# Reshaping a minibinder's interface with a Paraprevotella acyltransferase

The starting design is a 74-residue minibinder that lays one strand alongside a strand of its target, an acyltransferase from Paraprevotella, while a helix and the N-terminal loop cover the neighbouring surface. All structures and binding effects here are computed; none come from measurements.

Target sequence: MLSIGNDCTFSSTIIDVRKSVAIGNGCTFEDGVVIIDSDAHSLDFRDRRISEKDEANKINAAILIGDNVHVCIGSLILKGVTIGNNVRIGPYAVVTKSIPDNCVVEGNPARRTGYV

Starting binder: RERLFPLDAGRLRSARISGVEFSRAEVDEIRAVARRSSGRSLREVADDLRRRASRIARRNGLKESFALVLVRED

Predicted starting complex, target first:
Amino acid sequence: MLSIGNDCTFSSTIIDVRKSVAIGNGCTFEDGVVIIDSDAHSLDFRDRRISEKDEANKINAAILIGDNVHVCIGSLILKGVTIGNNVRIGPYAVVTKSIPDNCVVEGNPARRTGYV
Amino acid sequence: RERLFPLDAGRLRSARISGVEFSRAEVDEIRAVARRSSGRSLREVADDLRRRASRIARRNGLKESFALVLVRED
């Protein structure tokens, strides 16, 4: 299930939905942004057999993005993340945890570096 | 640090650009890119997917700027 509010701008982005992605109003997604609510596994799948129980418990949790969110070039938004309103996500960030309203986050993994 | 493309890459139900649904043949083009990409980095595969989607969009007279929406089976 995918919902996108009004006045959003997408520049060559990918939204890969298995369960649910909801995006509010007035959001901007720059080139290379990927939003994916299924398992975009990193090094955890170097040994895939030991992760079978984690796979069964790994739910494709919804991604919720509020209003007036700006996601800069190349950033990645992963499963289970809730992003509040008025958030800026810096270039090439990897968002693995939820972000409160009015934050600036950067880096891999993304951490708060400021407030809007 | 690198994120890998999901291992079940062939379980794509539908694909669309800016609300315009791809034909079955166009979805098959996307599936082919995804299938060849198992075990590759997410960024590298995303670039390939965007390039293929851009070609499909141009064939259909769609905008240069787009959101490629992939819907997987569950």

Binder strand 2 forms backbone hydrogen bonds through L68, L70 and R72 with target T13, I15 and V17. From helix 2, L49 and R50 rest against target I14, and L42 against target I36 and L76.

Each round is compared with the template, the best design so far. Residues belong to the binder unless labelled as the target's.

## Strand 2 and the N-terminus

Round 1. Model output for V71->A: greatly impaired binding. Both side chains only graze target V17, so local contacts explain little, although D8 loses its salt bridge to target R18. Valine favors strands more than alanine does and may help this one hold its shape.

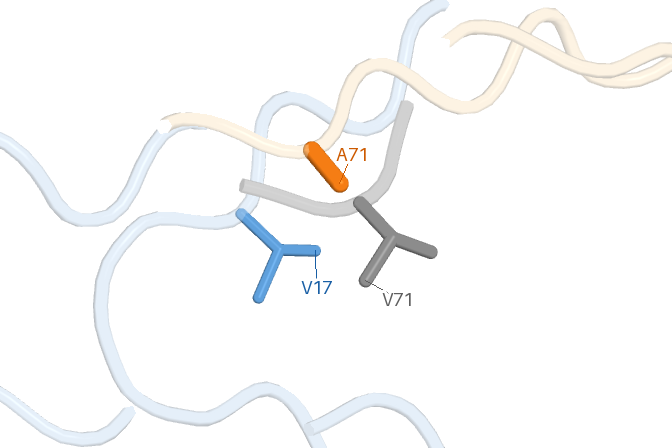
V71->A beside target V17, with the old side chain gray, the new one orange and target residues blue. Only one of the repeated predictions is pictured each time, with dashes for its possible hydrogen bonds; only those that persist from model to model count as bonds in the text.

Round 2 pairs R1->M with R50->F, and the predicted consequence for complex formation is a large loss. R1 hardly reaches target N108, whereas R50 lies against target S12, I14 and G32. A rigid ring may fit there less well than flexible arginine, but the variant has no reliable pose, and neither change is isolated.

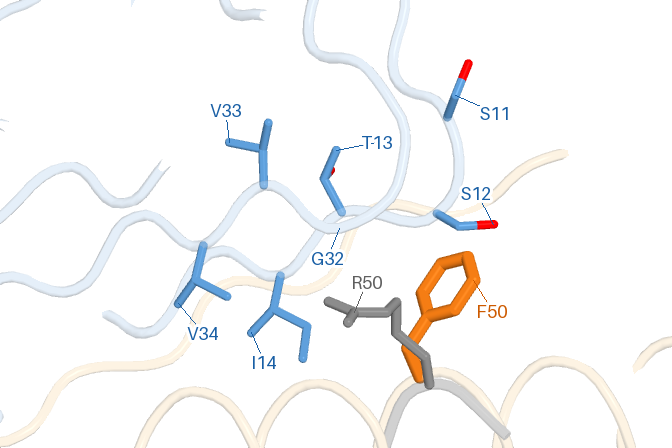
R50->F overlaid on the earlier pose, near target S12, I14 and G32.

Round 3. Swap in R1->S and the design is predicted to become a stronger binder. Where arginine only brushed target N108, serine hydrogen-bonds to it through the backbone and also bonds to target D47. A short polar residue seems to settle the terminus against the surface. This design becomes the template.

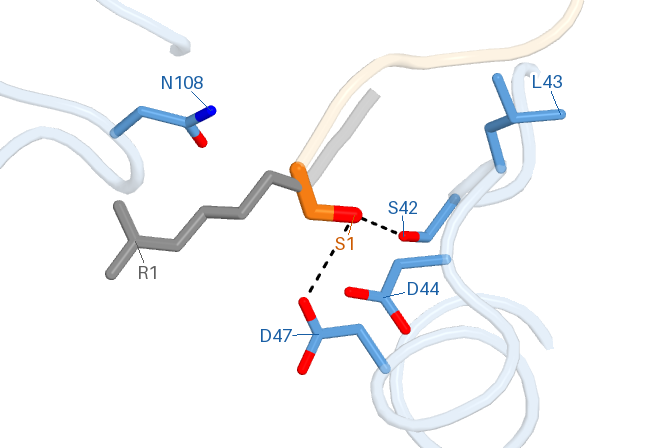
R1->S with target D47 and N108.

## Helix 2 and the N-terminal loop

Round 4. If we introduce L42->V, R50->L and V69->I, we expect much looser binding. The original residues all touch the target: L42 at V34, I36 and L76, R50 around I14, and V69 at L2 and I15. No dependable pose emerges to separate the effects, though both rounds that replace R50 with a nonpolar residue end this way.

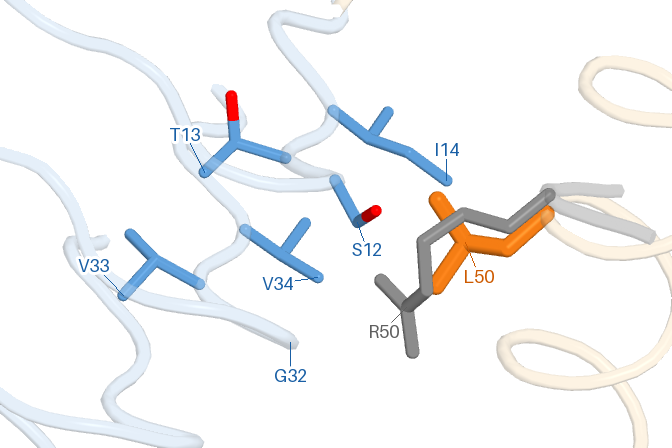
R50->L overlaid on the earlier pose, near target S12, I14 and G32.

Round 5. Model output for R3->S with L42->V: impaired binding. Serine gives up arginine's salt bridge to target E55 and its contacts with target A40 and L78. The shorter valine keeps target L76 but loses V34 and I36. Either retreat could contribute.

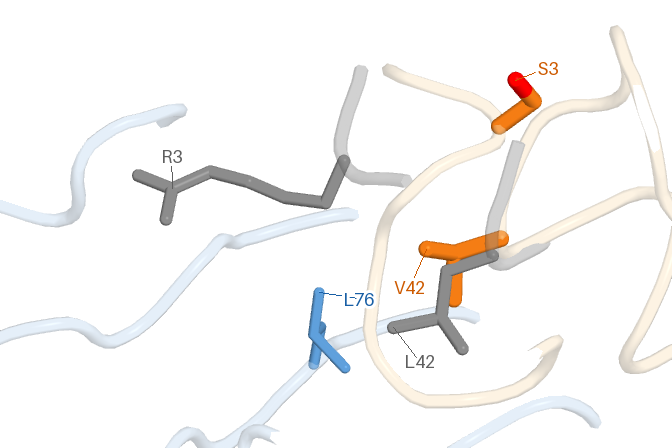
R3->S and L42->V with target L76, the old binder overlaid on the new pose.

Round 6 combines R35->D, L42->V and R51->E, with no clear difference predicted for complex formation. Positions 35 and 51 make no lasting target contact with either charge. Valine now reaches target V34 as well as L76, so it seems tolerable in some settings. The template stays.

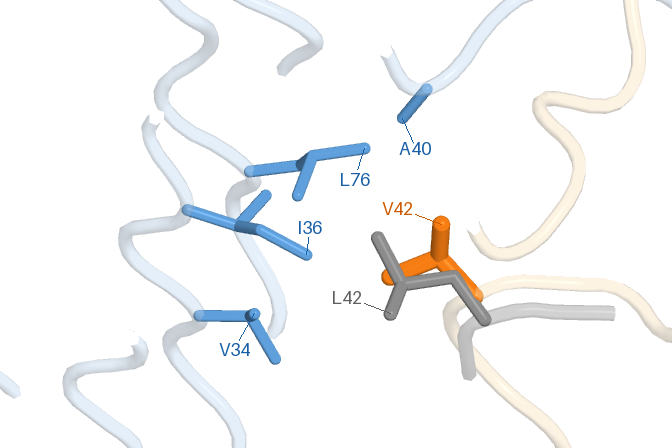
L42->V among target V34, I36 and L76.

Round 7. Swap in R3->S, L4->K and A34->L, and the binder ends up stronger in the prediction. S3 keeps only target L78, K4 trades leucine's contacts with target H41 and L43 for A40, and position 34 stays off the interface.

Meanwhile, the unchanged F5 comes to lie against target I14, D16 and I36. Placing its ring on this largely nonpolar patch may outweigh the lost R3 salt bridge. No single change can take the credit, and all three enter the template.

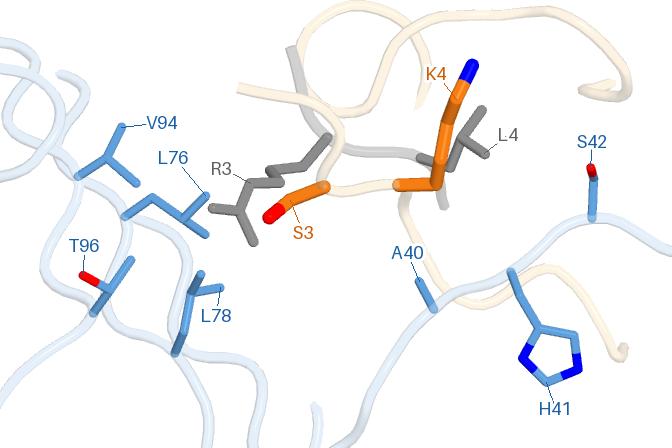
R3->S and L4->K near target A40, H41 and L78.

## The loop before strand 2, and strand 1

Round 8. If we introduce S65->N, the model shows much looser binding. Serine skims target F10, S11 and S12, while asparagine skims only F10. F5 also leaves its patch, suggesting that the larger side chain, in these surroundings, disturbs how the binder sits.

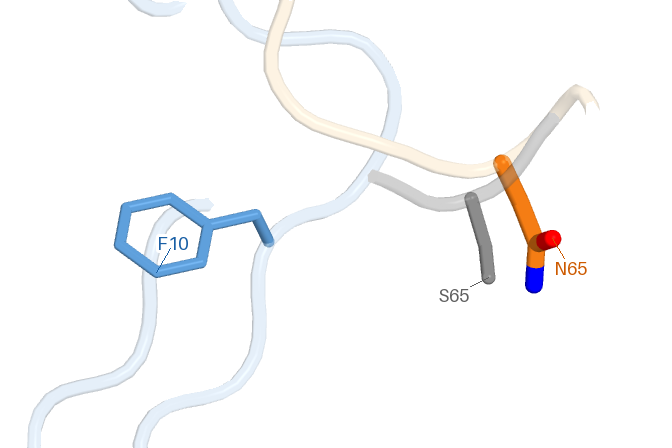
S65->N beside target F10.

Round 9. Model output for S54->A with S65->N: impaired binding. Position 54 stays clear of the target, and N65 now hydrogen-bonds to target S11. However, the pose shifts and F5 again loses its patch, which probably costs more than the new bond returns.

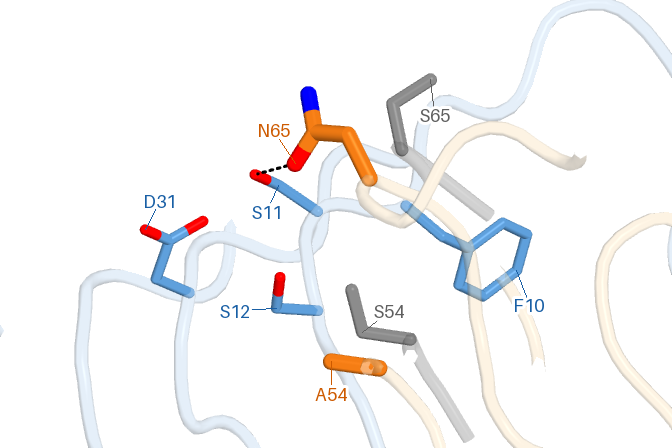
S65->N and S54->A, with target F10, S11 and S12.

Round 10 tries R16->W, and its computed consequence for complex formation is little or no difference. Arginine only brushes target L2, and tryptophan finds no stable partner. A large nonpolar side chain presumably offers little without a surface to cover. The template is kept.

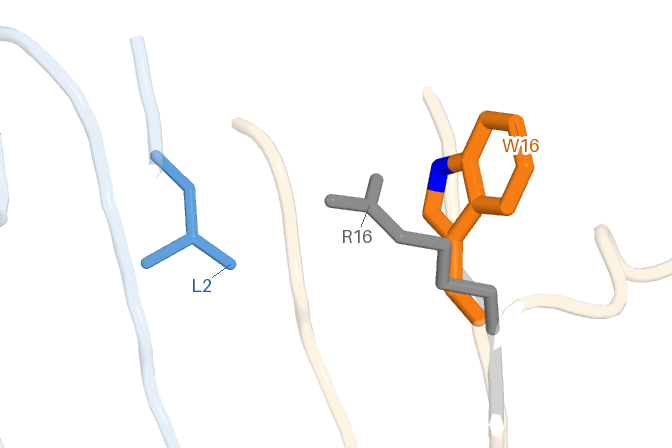
R16->W near target L2.

## Around target D16

Round 11. Swap in F5->M and the design is expected to be a weaker binder. Methionine touches target L78 instead of the I14, D16 and I36 patch, while P6 and L42 both lose target I36. A flat ring appears to fill this site better than a flexible chain.

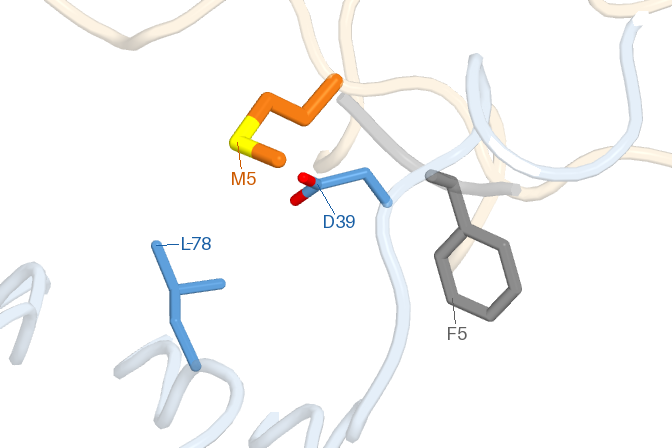
F5->M near target D39 and L78, the old binder overlaid on the new pose.

Round 12. If we introduce R72->N, we see much looser predicted binding. Asparagine keeps the backbone pairing with target V17 and hydrogen-bonds to target D16, but the salt bridge to D16 is gone. F5 and L70 also lose contact with that aspartate. Arginine's reach and charge seem worth having, despite the nearby positive charge of target R18.

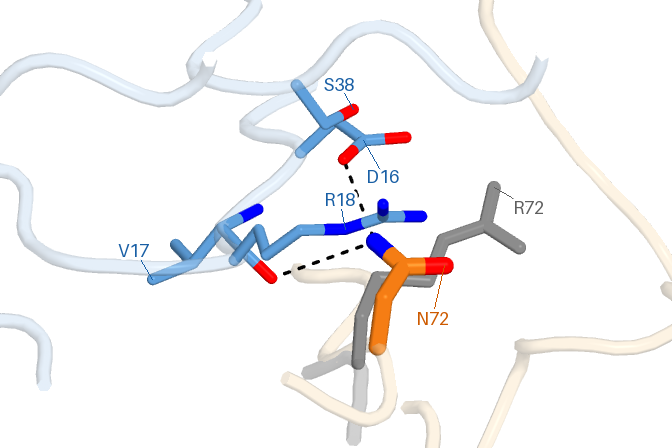
R72->N with target D16, V17 and R18.

Round 13. Model output for K4->F with F5->Y: essentially unaltered binding. Position 4 moves from target A40 to S42 and L43. Tyrosine keeps a ring against target D16 and I36 and adds a hydrogen bond to D16, but loses target I14. Gains and losses may cancel, and the template stands.

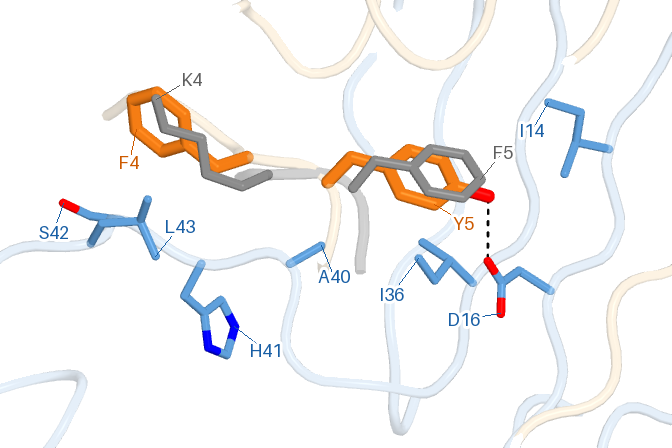
K4->F and F5->Y near target I14, D16, I36, S42 and L43.

Round 14 brings S3->N and K4->F, and the predicted consequence for complex formation is a loss. The old contacts with target L78 and A40 vanish without replacement, and F5 comes off its patch. These positions may matter largely through how they place the ring next door.

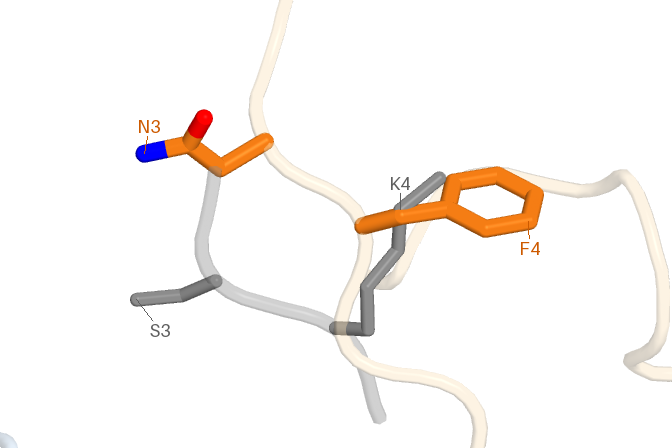
S3->N and K4->F, the old binder overlaid on the new pose, with no target residue close enough to draw.

## Strand 2 and its neighbours

Round 15. Swap in S65->N and F66->A, and the modelled binder ends up stronger. Where serine only skimmed the surface, N65 rests on target S11 and hydrogen-bonds to target S12, including its backbone. Position 66 touches the target lightly both before and after, and F5 stays in place.

Only F66->A separates this design from that of round 8, so removing the bulky ring plausibly lets asparagine reach its partners without dislodging F5. F66->A is not tested alone. Both changes join the template.

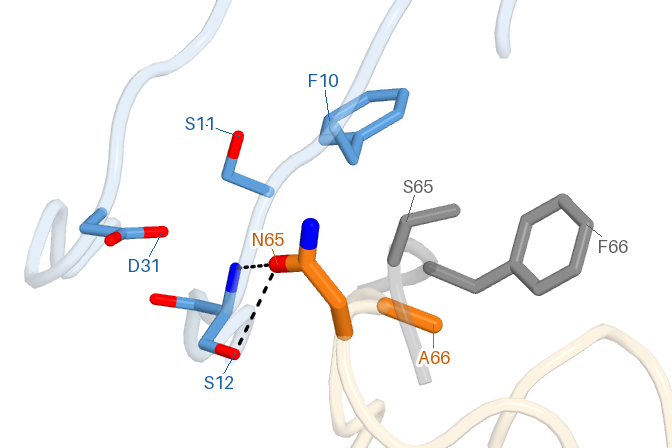
S65->N and F66->A beside target F10, S11 and S12.

Round 16. If we introduce R16->M and R43->T, looser binding is predicted. Position 16 loses only a glancing touch on target L2. Threonine, much shorter than arginine, loses both the hydrogen bond to the target G74 backbone and the contact with target L76, and N65's contacts rearrange. Since position 16 tolerated tryptophan, R43->T is the likelier cause.

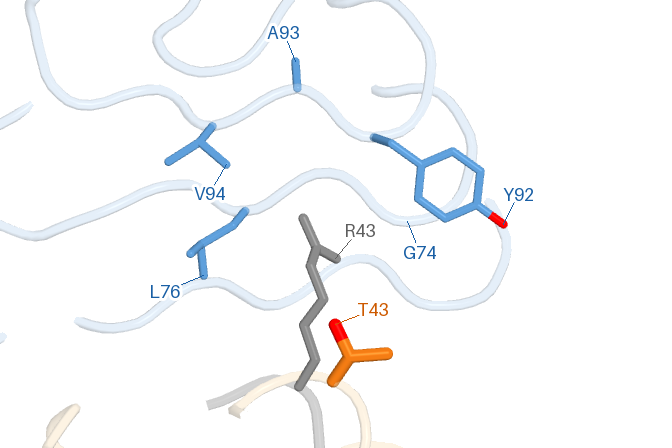
R43->T near target G74 and L76.

Round 17. Model output for L70->E with D74->F: severely impaired binding. L70 lies against target D16, where glutamate would bring like charges together, and phenylalanine cannot replace D74's salt bridge to target K19. Both explanations are plausible, but there is no trustworthy pose to check them against.

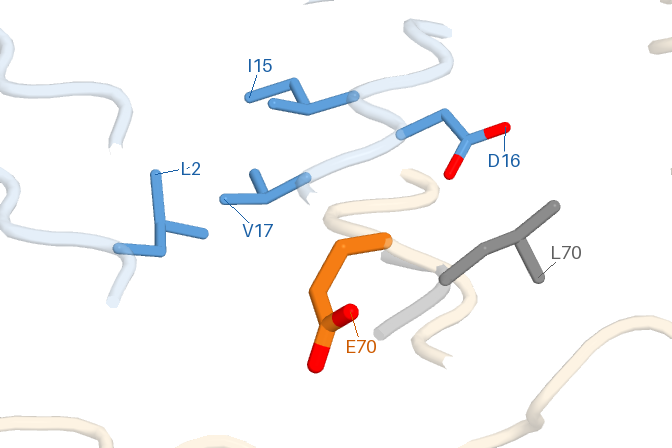
L70->E near target I15, D16 and V17.

Round 18 combines S3->N, P6->Y and L49->W, and the computed consequence for complex formation is a large loss. S3 scarcely meets target L78, but P6 sits against target I36 and D39, and L49 against target I14. Big rings may crowd these occupied sites, though the pose is too uncertain to tell.

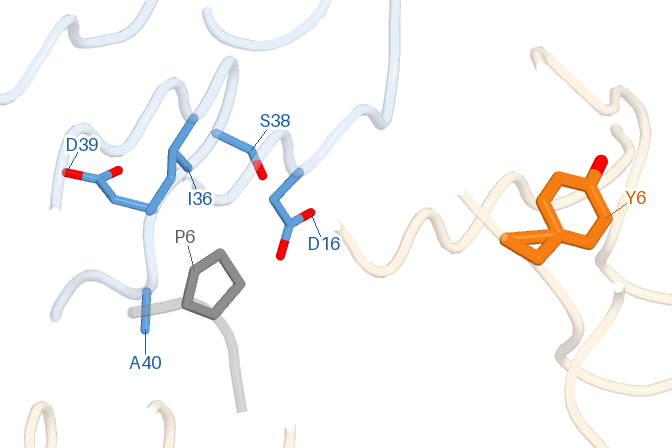
P6->Y overlaid on the earlier pose, near target I36 and D39.

## What the target asks of a binder

The best design is that of round 15, carrying R1->S, R3->S, L4->K, A34->L, S65->N and F66->A. It has a confidently modelled interface and is predicted to bind far better than the start.

Final binder: SESKFPLDAGRLRSARISGVEFSRAEVDEIRAVLRRSSGRSLREVADDLRRRASRIARRNGLKENAALVLVRED

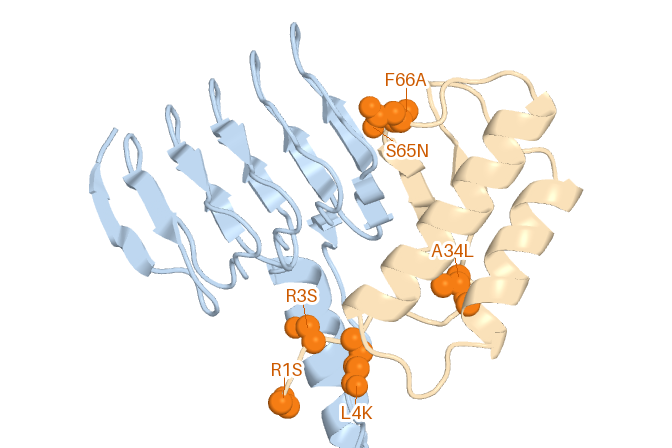
The final complex, with the target pale blue, the binder pale orange and side chains that differ from the start as orange spheres.

The predictions favor an intact strand pairing with target T13, I15 and V17, keeping nonpolar side chains from L68 to V71. Beside it, they favor covering target I14, I36 and L76 with an aromatic ring at position 5, the compact P6, and leucines at 42 and 49, although valine can be tolerated at 42.

Around that core, they favor R72 against target D16, D74 against target K19, and long arginines at 43 and 50. Serine suits position 1, and asparagine helps at 65 only when paired with alanine at 66.

The predictions argue against changes that pull F5 off its patch and against N65 next to F66. More tentatively, because these changes come only in combination, they also disfavor an acid at 70, a nonpolar residue at 50 and bulky rings at 6 or 49.